Reshaping a nanobody against a LysR family regulator

A lysine in a helix near the start of the target chain meets this nanobody in several ways at once, through a salt bridge, a hydrogen bond and nonpolar packing. The target is a LysR family transcriptional regulator from Actinobacillus, possibly just one domain of it. All structures and outcomes here come from computation, not from experiment.

Target sequence: METVKALLILGKVLDAGNMSQVARELGISSSAVSQHIRQLEKHYGIRVLNRTTRKISPTEAGQILWQGAKEIEHALVSNISTKSDRSSNRF

Starting nanobody: QVQLQESGGGLVQPGGSLRLSCAASGDVFFLINSGWYRQSPGKQRELVATISDFGDTEHVYSVKGRFTISRENAKNAWYLQMNSLKPEDTGVYYCHARDISGRESWGQGTQVTVSS

Computed backbone of the complex, before any changes:
Amino acid sequence: METVKALLILGKVLDAGNMSQVARELGISSSAVSQHIRQLEKHYGIRVLNRTTRKISPTEAGQILWQGAKEIEHALVSNISTKSDRSSNRF
Amino acid sequence: QVQLQESGGGLVQPGGSLRLSCAASGDVFFLINSGWYRQSPGKQRELVATISDFGDTEHVYSVKGRFTISRENAKNAWYLQMNSLKPEDTGVYYCHARDISGRESWGQGTQVTVSS
């Protein structure tokens, strides 16, 4: 559950190329943004951002998760209907 | 949608204490930031304190050391402990939340009046 939030935050960070911008948009500290990303890395046992560069850049695993984050974000935004409840069951 | 309900406001003498509570319901899983704002008559709504889902807190300078925000994740609730209240703390206090998409939710507001 927390993993999904952390994945979405990773996607936002990579889209913006800037942790401080994402922190401002979400109303949390840059440290909290970093903590979400570290939590994701710990959960999967991987690194998603390159440690040796000043610029934000994804590792190979980070690139895959970035794509997954975009797909999840798109699905959440696209599913706005209040589902006409019995008609929703026809799907 | 997230629905927020405040409680705990009231009338108190200078130097007194109040504890505000906010209960959140609805789509609460994606909340990333929770907080309290206040509005004095004739003024704009201003931030008082925030708490992240990791427990990081921020308080505006005028309330540091007197007010403490806290969060109870199991209840989807957060609180504002207000100590050493001053007349200038008088106002309507609103609980506030922001989700991962940047959407904001507001409570109805609860009146806090600090008067002798």

Numbering runs sequentially along each chain, without an antibody scheme. The lysine is the target's K5. It forms a salt bridge with the binder's D53, bonds to the backbone of the binder's L31 and lies against the binder's I32. Nearby, the target's L8, I9, L26 and I28 offer a hydrophobic surface, while the binder's F54 rests on the target's Q35, H36 and Q39. Each round mutates the best design so far, called the baseline, and is compared with it.

Round 1 changes F to A at position 29, in CDR1, and I to W at position 100, in CDR3. Carrying both, the binder is predicted to attach more firmly. A29 still touches the target's M1. I100 lay on the target's L8 and I9 and made a backbone hydrogen bond to K12, whereas W100 gives up I9 and that bond and spreads over L8, K12, E73 and L76. The binder's F30 also gains the target's M1, V4 and L76, while its I32 loses H36. A broad indole ring plausibly suits this surface, but the round cannot divide the credit between the mutations. Both enter the baseline.

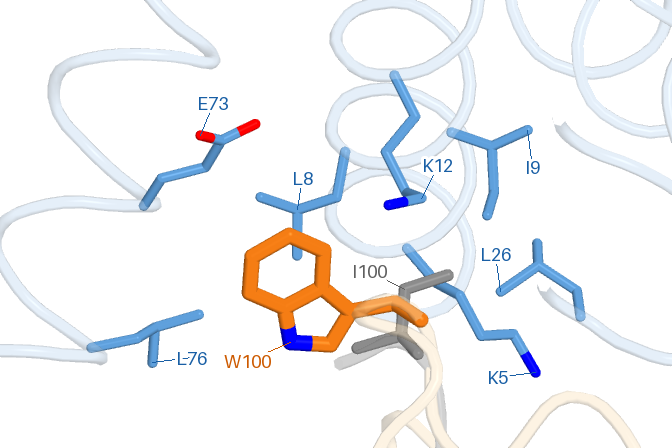
I to W at position 100 near the target's L8, K12, E73 and L76, with the old side chain gray, the new one orange and target residues blue. Here and below, any dashes link polar atoms that lie close in one sampled model; some don't hold up in repeat predictions, and the text doesn't count them.

Round 2 changes F to T at position 30, in CDR1. With threonine in place, the target is predicted to be engaged far worse than by the baseline. F30 covers the target's M1, V4, L8 and L76, while T30 only grazes K5. A short, partly polar side chain probably cannot fill that nonpolar patch, and F30 stays.

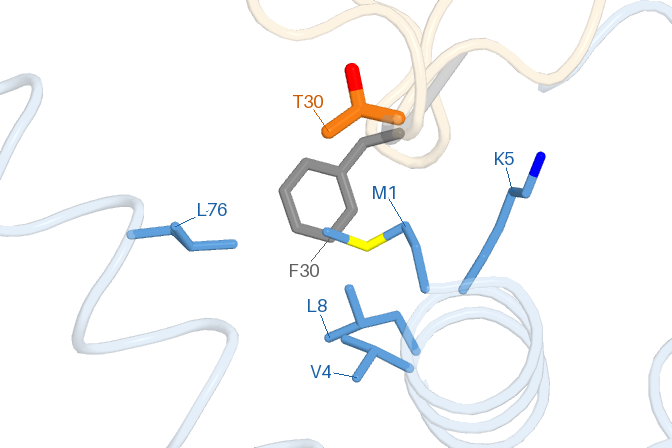
F to T at position 30, with the target's M1, V4, K5, L8 and L76.

Round 3 changes W to S at position 100. This variant is modelled as engaging the target much less strongly than the baseline does. Serine touches the target's K5 and I9 instead of L8, K12, E73 and L76, and the binder's I32 trades the target's K5 for H36. The loss of the ring's wide footprint is the likely cause, and tryptophan is retained.

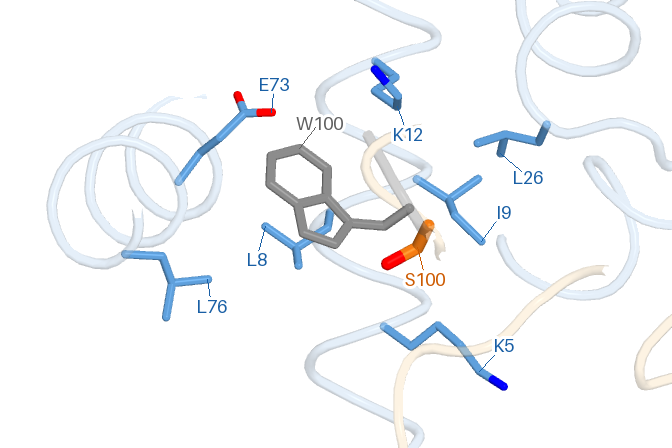
W to S at position 100, with the target's K5, L8, I9, K12, E73 and L76.

Round 4 changes I to V at position 32, in CDR1. Against the target, the valine variant is predicted to perform better than the baseline. One carbon smaller, valine keeps the target's K5 and L26 but lets go of I9 and I28. The binder's F30 picks up the target's K5, and its W100 loses L76. The contacts do not readily explain the gain, though a smaller hydrophobic group may let the loop settle more easily. V32 joins the baseline.

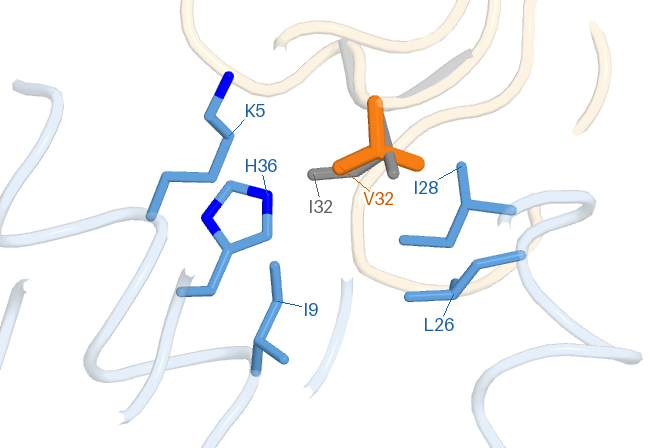
I to V at position 32, with the target's K5, I9, L26 and I28.

Round 5 examines W to Q at position 100. Predicted binding is greatly diminished by it. Where tryptophan spans the target's L8, K12 and E73, glutamine holds only L8. Its polar amide might seem a good partner for lysine or glutamate, but no such bond appears, and the mutation is dropped.

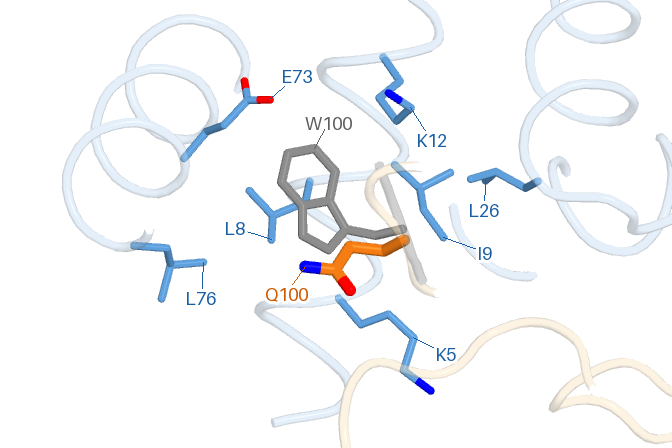
W to Q at position 100, with the target's L8, K12 and E73.

Round 6 changes D to G at position 53, in CDR2. Benchmarked against the baseline, this variant ranks far lower for predicted binding, and it cannot be placed on the target with confidence. D53 supplies the salt bridge to the target's K5 and a hydrogen bond to H36. Glycine has no side chain for either and may also loosen the loop. The aspartate looks like an anchor, and it stays.

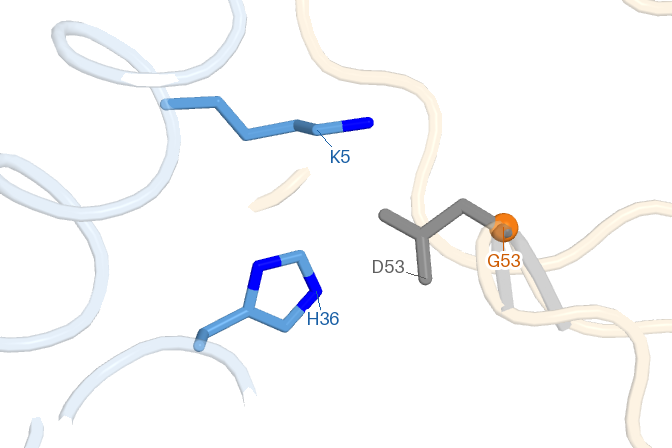
D to G at position 53, laid onto the earlier design's pose, with the target's K5 and H36.

Round 7 changes W to V at position 100. Carrying valine, the binder is expected to attach less firmly. Valine keeps the target's L8 and adds K5 and I9, but it misses K12 and E73, and the binder's N33 slips off the target's I28. Hydrophobic character alone does not seem to replace the ring, so the baseline stands.

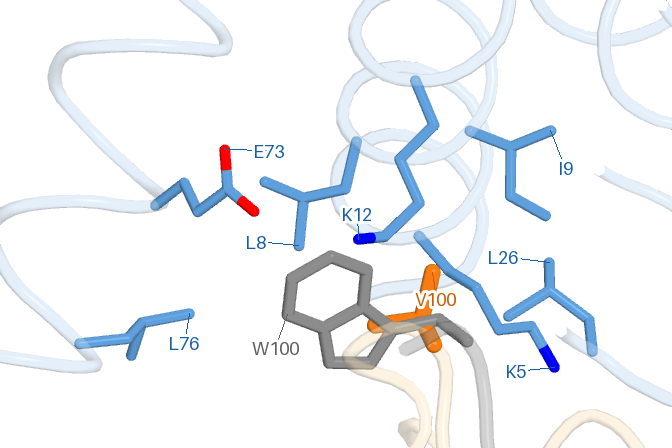
W to V at position 100, with the target's K5, L8, I9, K12 and E73.

Round 8 changes V to Y at position 32. With tyrosine there, the modelled engagement is worse than the baseline's. Y32 keeps the target's K5 and L26, adds I9 and forms a hydrogen bond to the backbone of K5. Its neighbours shift, however. The binder's F30 loses the target's K5, N33 loses I28, and W100 leaves L8 while gaining L76, V77 and a backbone bond to K12. The bulky ring may disturb more than its new bond repays, and valine remains.

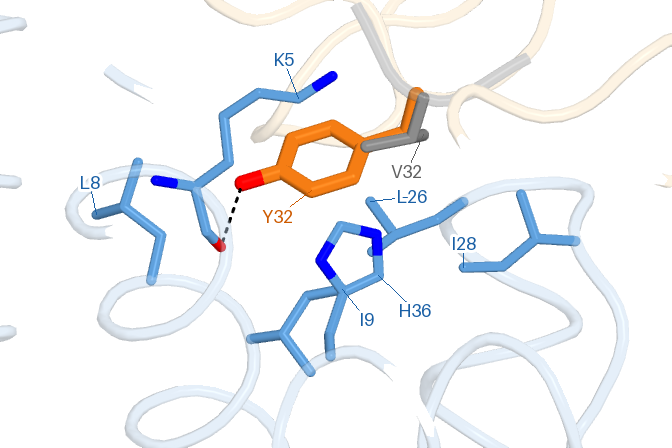
V to Y at position 32, with the target's K5, L8, I9, L26 and I28.

Round 9 changes R to Y at position 98, in CDR3. The variant is predicted to engage the target less strongly than the baseline does. Tyrosine lies on the target's L26, as arginine does, and also reaches G27. The binder's W100 regains the target's L76, but F30 loses K5 and N33 loses I28. A rigid ring may fit less easily than arginine's flexible chain, though the contacts leave the cause unclear. R98 is kept.

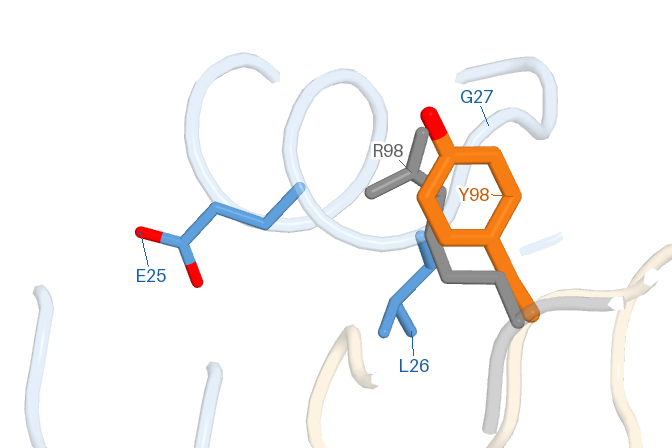
R to Y at position 98, with the target's E25, L26 and G27.

Round 10 changes L to G at position 31, in CDR1, and W to T at position 100. Against the target, this variant is computed to perform far worse than the baseline, and no reliable pose emerges. L31 bonds to the target's K5 through its backbone, which glycine could still do in principle, though with more freedom to move away. Threonine lacks the ring that covers the target's L8, K12 and E73. Earlier rounds make losing tryptophan a likely contributor, but the effect of G31 is not isolated. Neither mutation is kept.

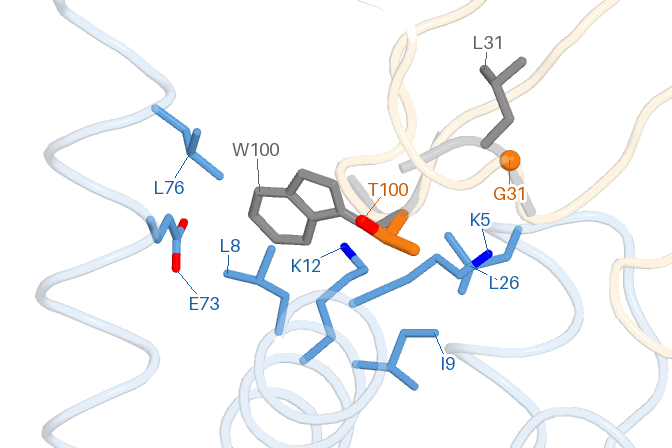
W to T at position 100 and L to G at position 31, laid onto the earlier design's pose, with the target's K5, L8, K12 and E73.

Round 11 examines W to S at position 100 again, now alongside V32. Predicted binding is sharply reduced by it. In place of tryptophan's hold on the target's L8, K12 and E73, serine merely brushes K5, L8, I9, K12 and L26. The binder's V32 gains the target's I28, and R98 bonds to the backbone of the target's E25, but these apparently do not compensate. W100 stays.

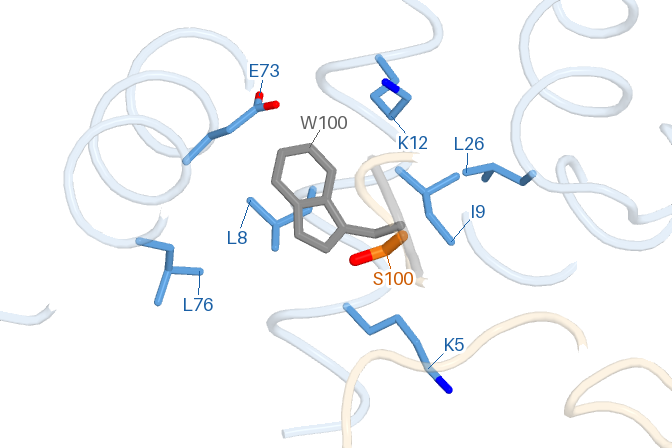
W to S at position 100, with the target's K5, L8, I9, K12, L26 and E73.

Round 12 changes G to H at position 102, in CDR3. Measured against the baseline's prediction, the variant ranks lower for binding. Glycine hardly meets the target's E25 and L26, while histidine lies against K12 and E25 and hydrogen bonds to E25. The binder's N33 loses the target's I28. A new polar bond has to repay the cost of displacing water, and this one may not, or the ring may strain the loop. Glycine is retained.

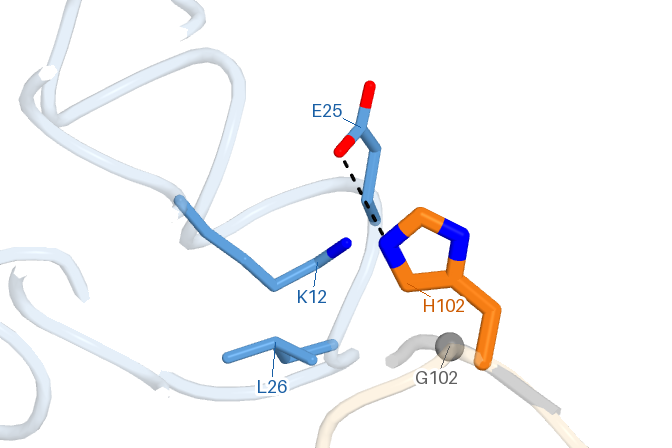
G to H at position 102, with the target's K12, E25 and L26.

Round 13 changes W to L at position 100. Carrying leucine, the binder is predicted to attach far less firmly. Leucine touches the target's K5, L8, I9, K12 and L26 and makes a backbone bond to K12, but E73 is lost, as is the contact of the binder's F54 with the target's A32. Every replacement for tryptophan so far that has a pose misses E73, which suggests that reach and shape matter more than a long list of neighbours. The contacts do not explain why leucine fares worse than valine. The baseline is unchanged.

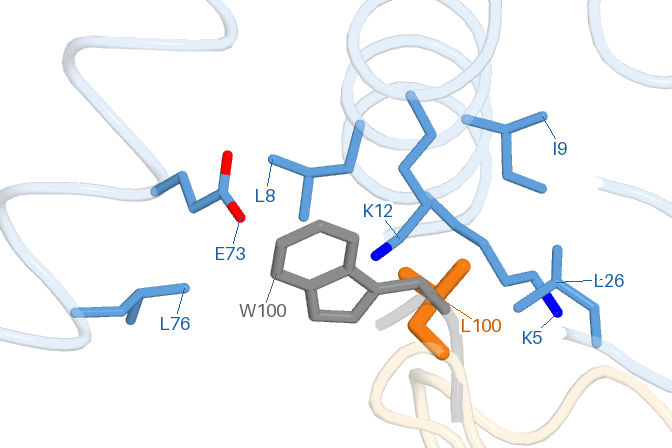
W to L at position 100, with the target's K5, L8, I9, K12, L26 and E73.

Round 14 changes G to T at position 102. With threonine in place, the target is predicted to be engaged about as well as by the baseline. Glycine's faint touch on the target's E25 and L26 becomes packing against E25, and nothing else shifts. The position seems to tolerate this modest side chain without profiting from it, so G102 remains.

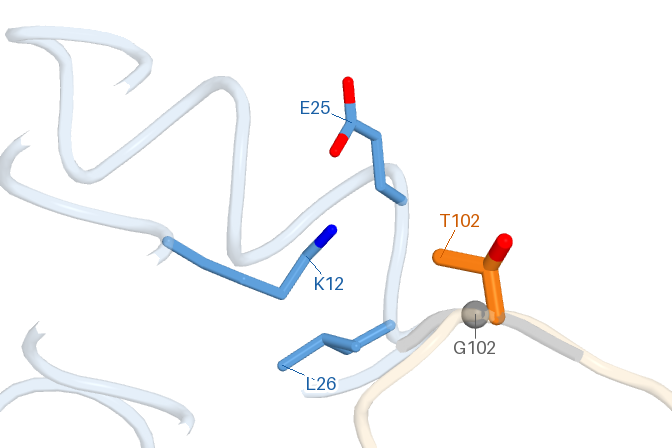
G to T at position 102, with the target's K12, E25 and L26.

Round 15 changes V to S at position 32. This variant is computed to engage the target far less strongly than the baseline does, and its placement is too uncertain to read contacts from. Valine sits against the target's K5 and L26, where a small hydroxyl group would offer little nonpolar surface. Taken with isoleucine and tyrosine, this suggests that the site prefers a compact hydrophobic residue. V32 stays.

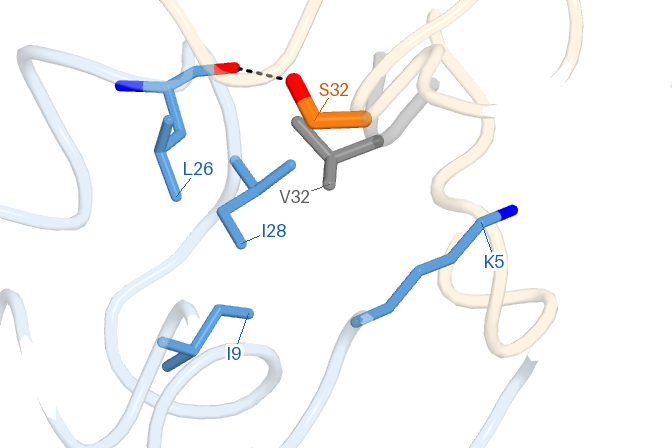
V to S at position 32, with the target's K5, I9, L26 and I28.

Round 16 changes R to H at position 98 and G to A at position 102. Against the target, the double mutant is expected to perform far worse than the baseline. H98 keeps arginine's contact with the target's L26, A102 packs against E25 where glycine scarcely reached, and the binder's F30 loses the target's K5. Such small shifts do not account for so large a drop. The tolerance of T102 casts suspicion on H98, but neither mutation is tested alone, and both are discarded.

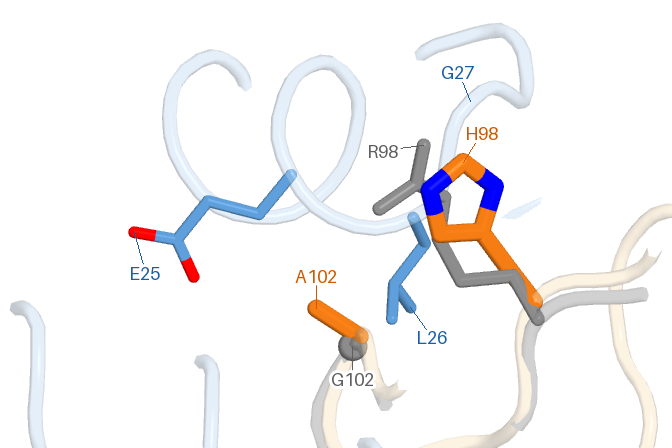
R to H at position 98 and G to A at position 102, with the target's E25, L26 and G27.

Round 17 examines D to Y at position 56, in CDR2. Predicted binding is heavily diminished by it, and the model finds no trustworthy arrangement of the complex. D56 only skims the target's S29 and A32, so its contacts do not explain the result. Tyrosine may be too large for this edge, or the aspartate may help shape the loop. D56 is kept.

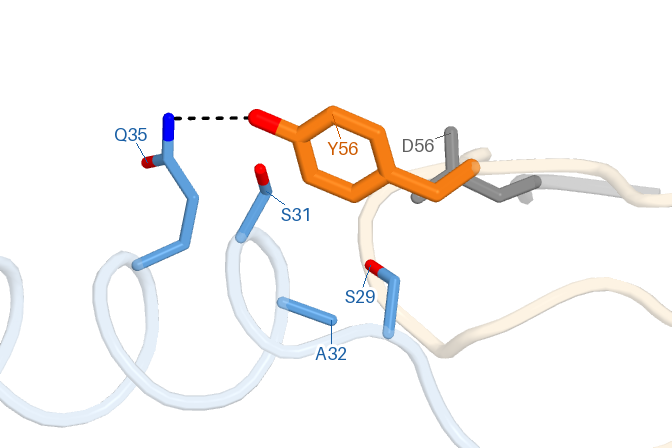
D to Y at position 56, with the target's S29, S31, A32 and Q35.

Round 18 changes S to D at position 52, in CDR2. Benchmarked against the baseline, this variant ranks higher for predicted binding. Serine packs against the target's I28, whereas aspartate only just reaches I28 and A32. Next door, the binder's D53 adds packing on the target's H36, while F30 loses K5 and N33 stops packing on G27, though it still bonds to that backbone. Any benefit is probably indirect, perhaps through better seating of D53. D52 enters the baseline.

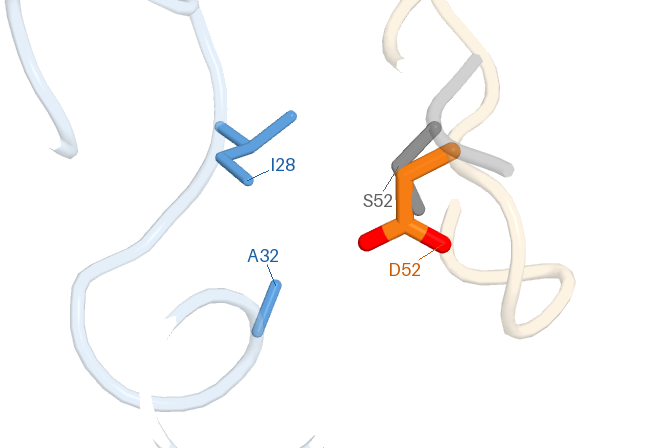
S to D at position 52, with the target's I28 and A32.

This last baseline is the best design overall. It carries F to A at position 29, I to V at position 32, S to D at position 52 and I to W at position 100. Its interface is modelled with confidence, and it is predicted to bind far better than the starting nanobody.

Final nanobody: QVQLQESGGGLVQPGGSLRLSCAASGDVAFLVNSGWYRQSPGKQRELVATIDDFGDTEHVYSVKGRFTISRENAKNAWYLQMNSLKPEDTGVYYCHARDWSGRESWGQGTQVTVSS

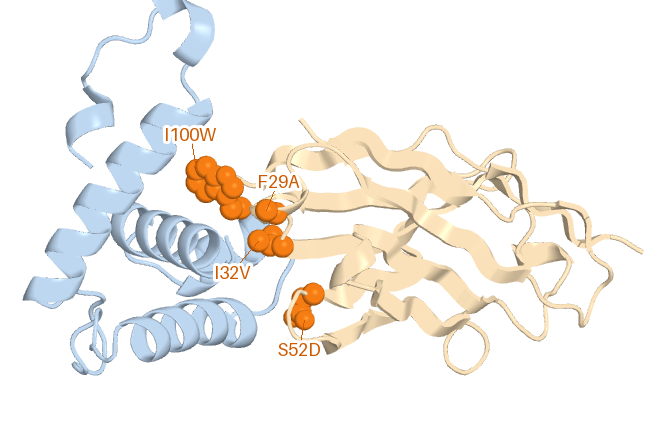
The whole final complex, with the target pale blue, the binder pale orange and the side chains that differ from the start as orange spheres.

The predictions favor a binder that surrounds the target's K5 and covers the nonpolar surface beside it. They favor aspartate at binder position 53, pairing with the target's K5 and H36 despite the like charge of the target's E2 nearby, and a compact hydrophobic valine at position 32, against the target's K5 and L26. Large aromatic rings are preferred at two places, phenylalanine at position 30 over the target's M1, V4, L8 and L76, and tryptophan at position 100 across L8, K12 and E73. Arginine at 98 and aspartate at 52 and 56 are also preferred to the alternatives tried, for less clear reasons. The binder's L31, N33 and F54 complete the interface but are never varied alone.

The predictions weigh against shrinking those aromatic rings, removing the side chain at 53, putting serine at 32, or bringing new rings into positions 32, 56, 98 and 102. On this target they reward a side chain of fitting size and shape more than one that simply adds contacts or a hydrogen bond.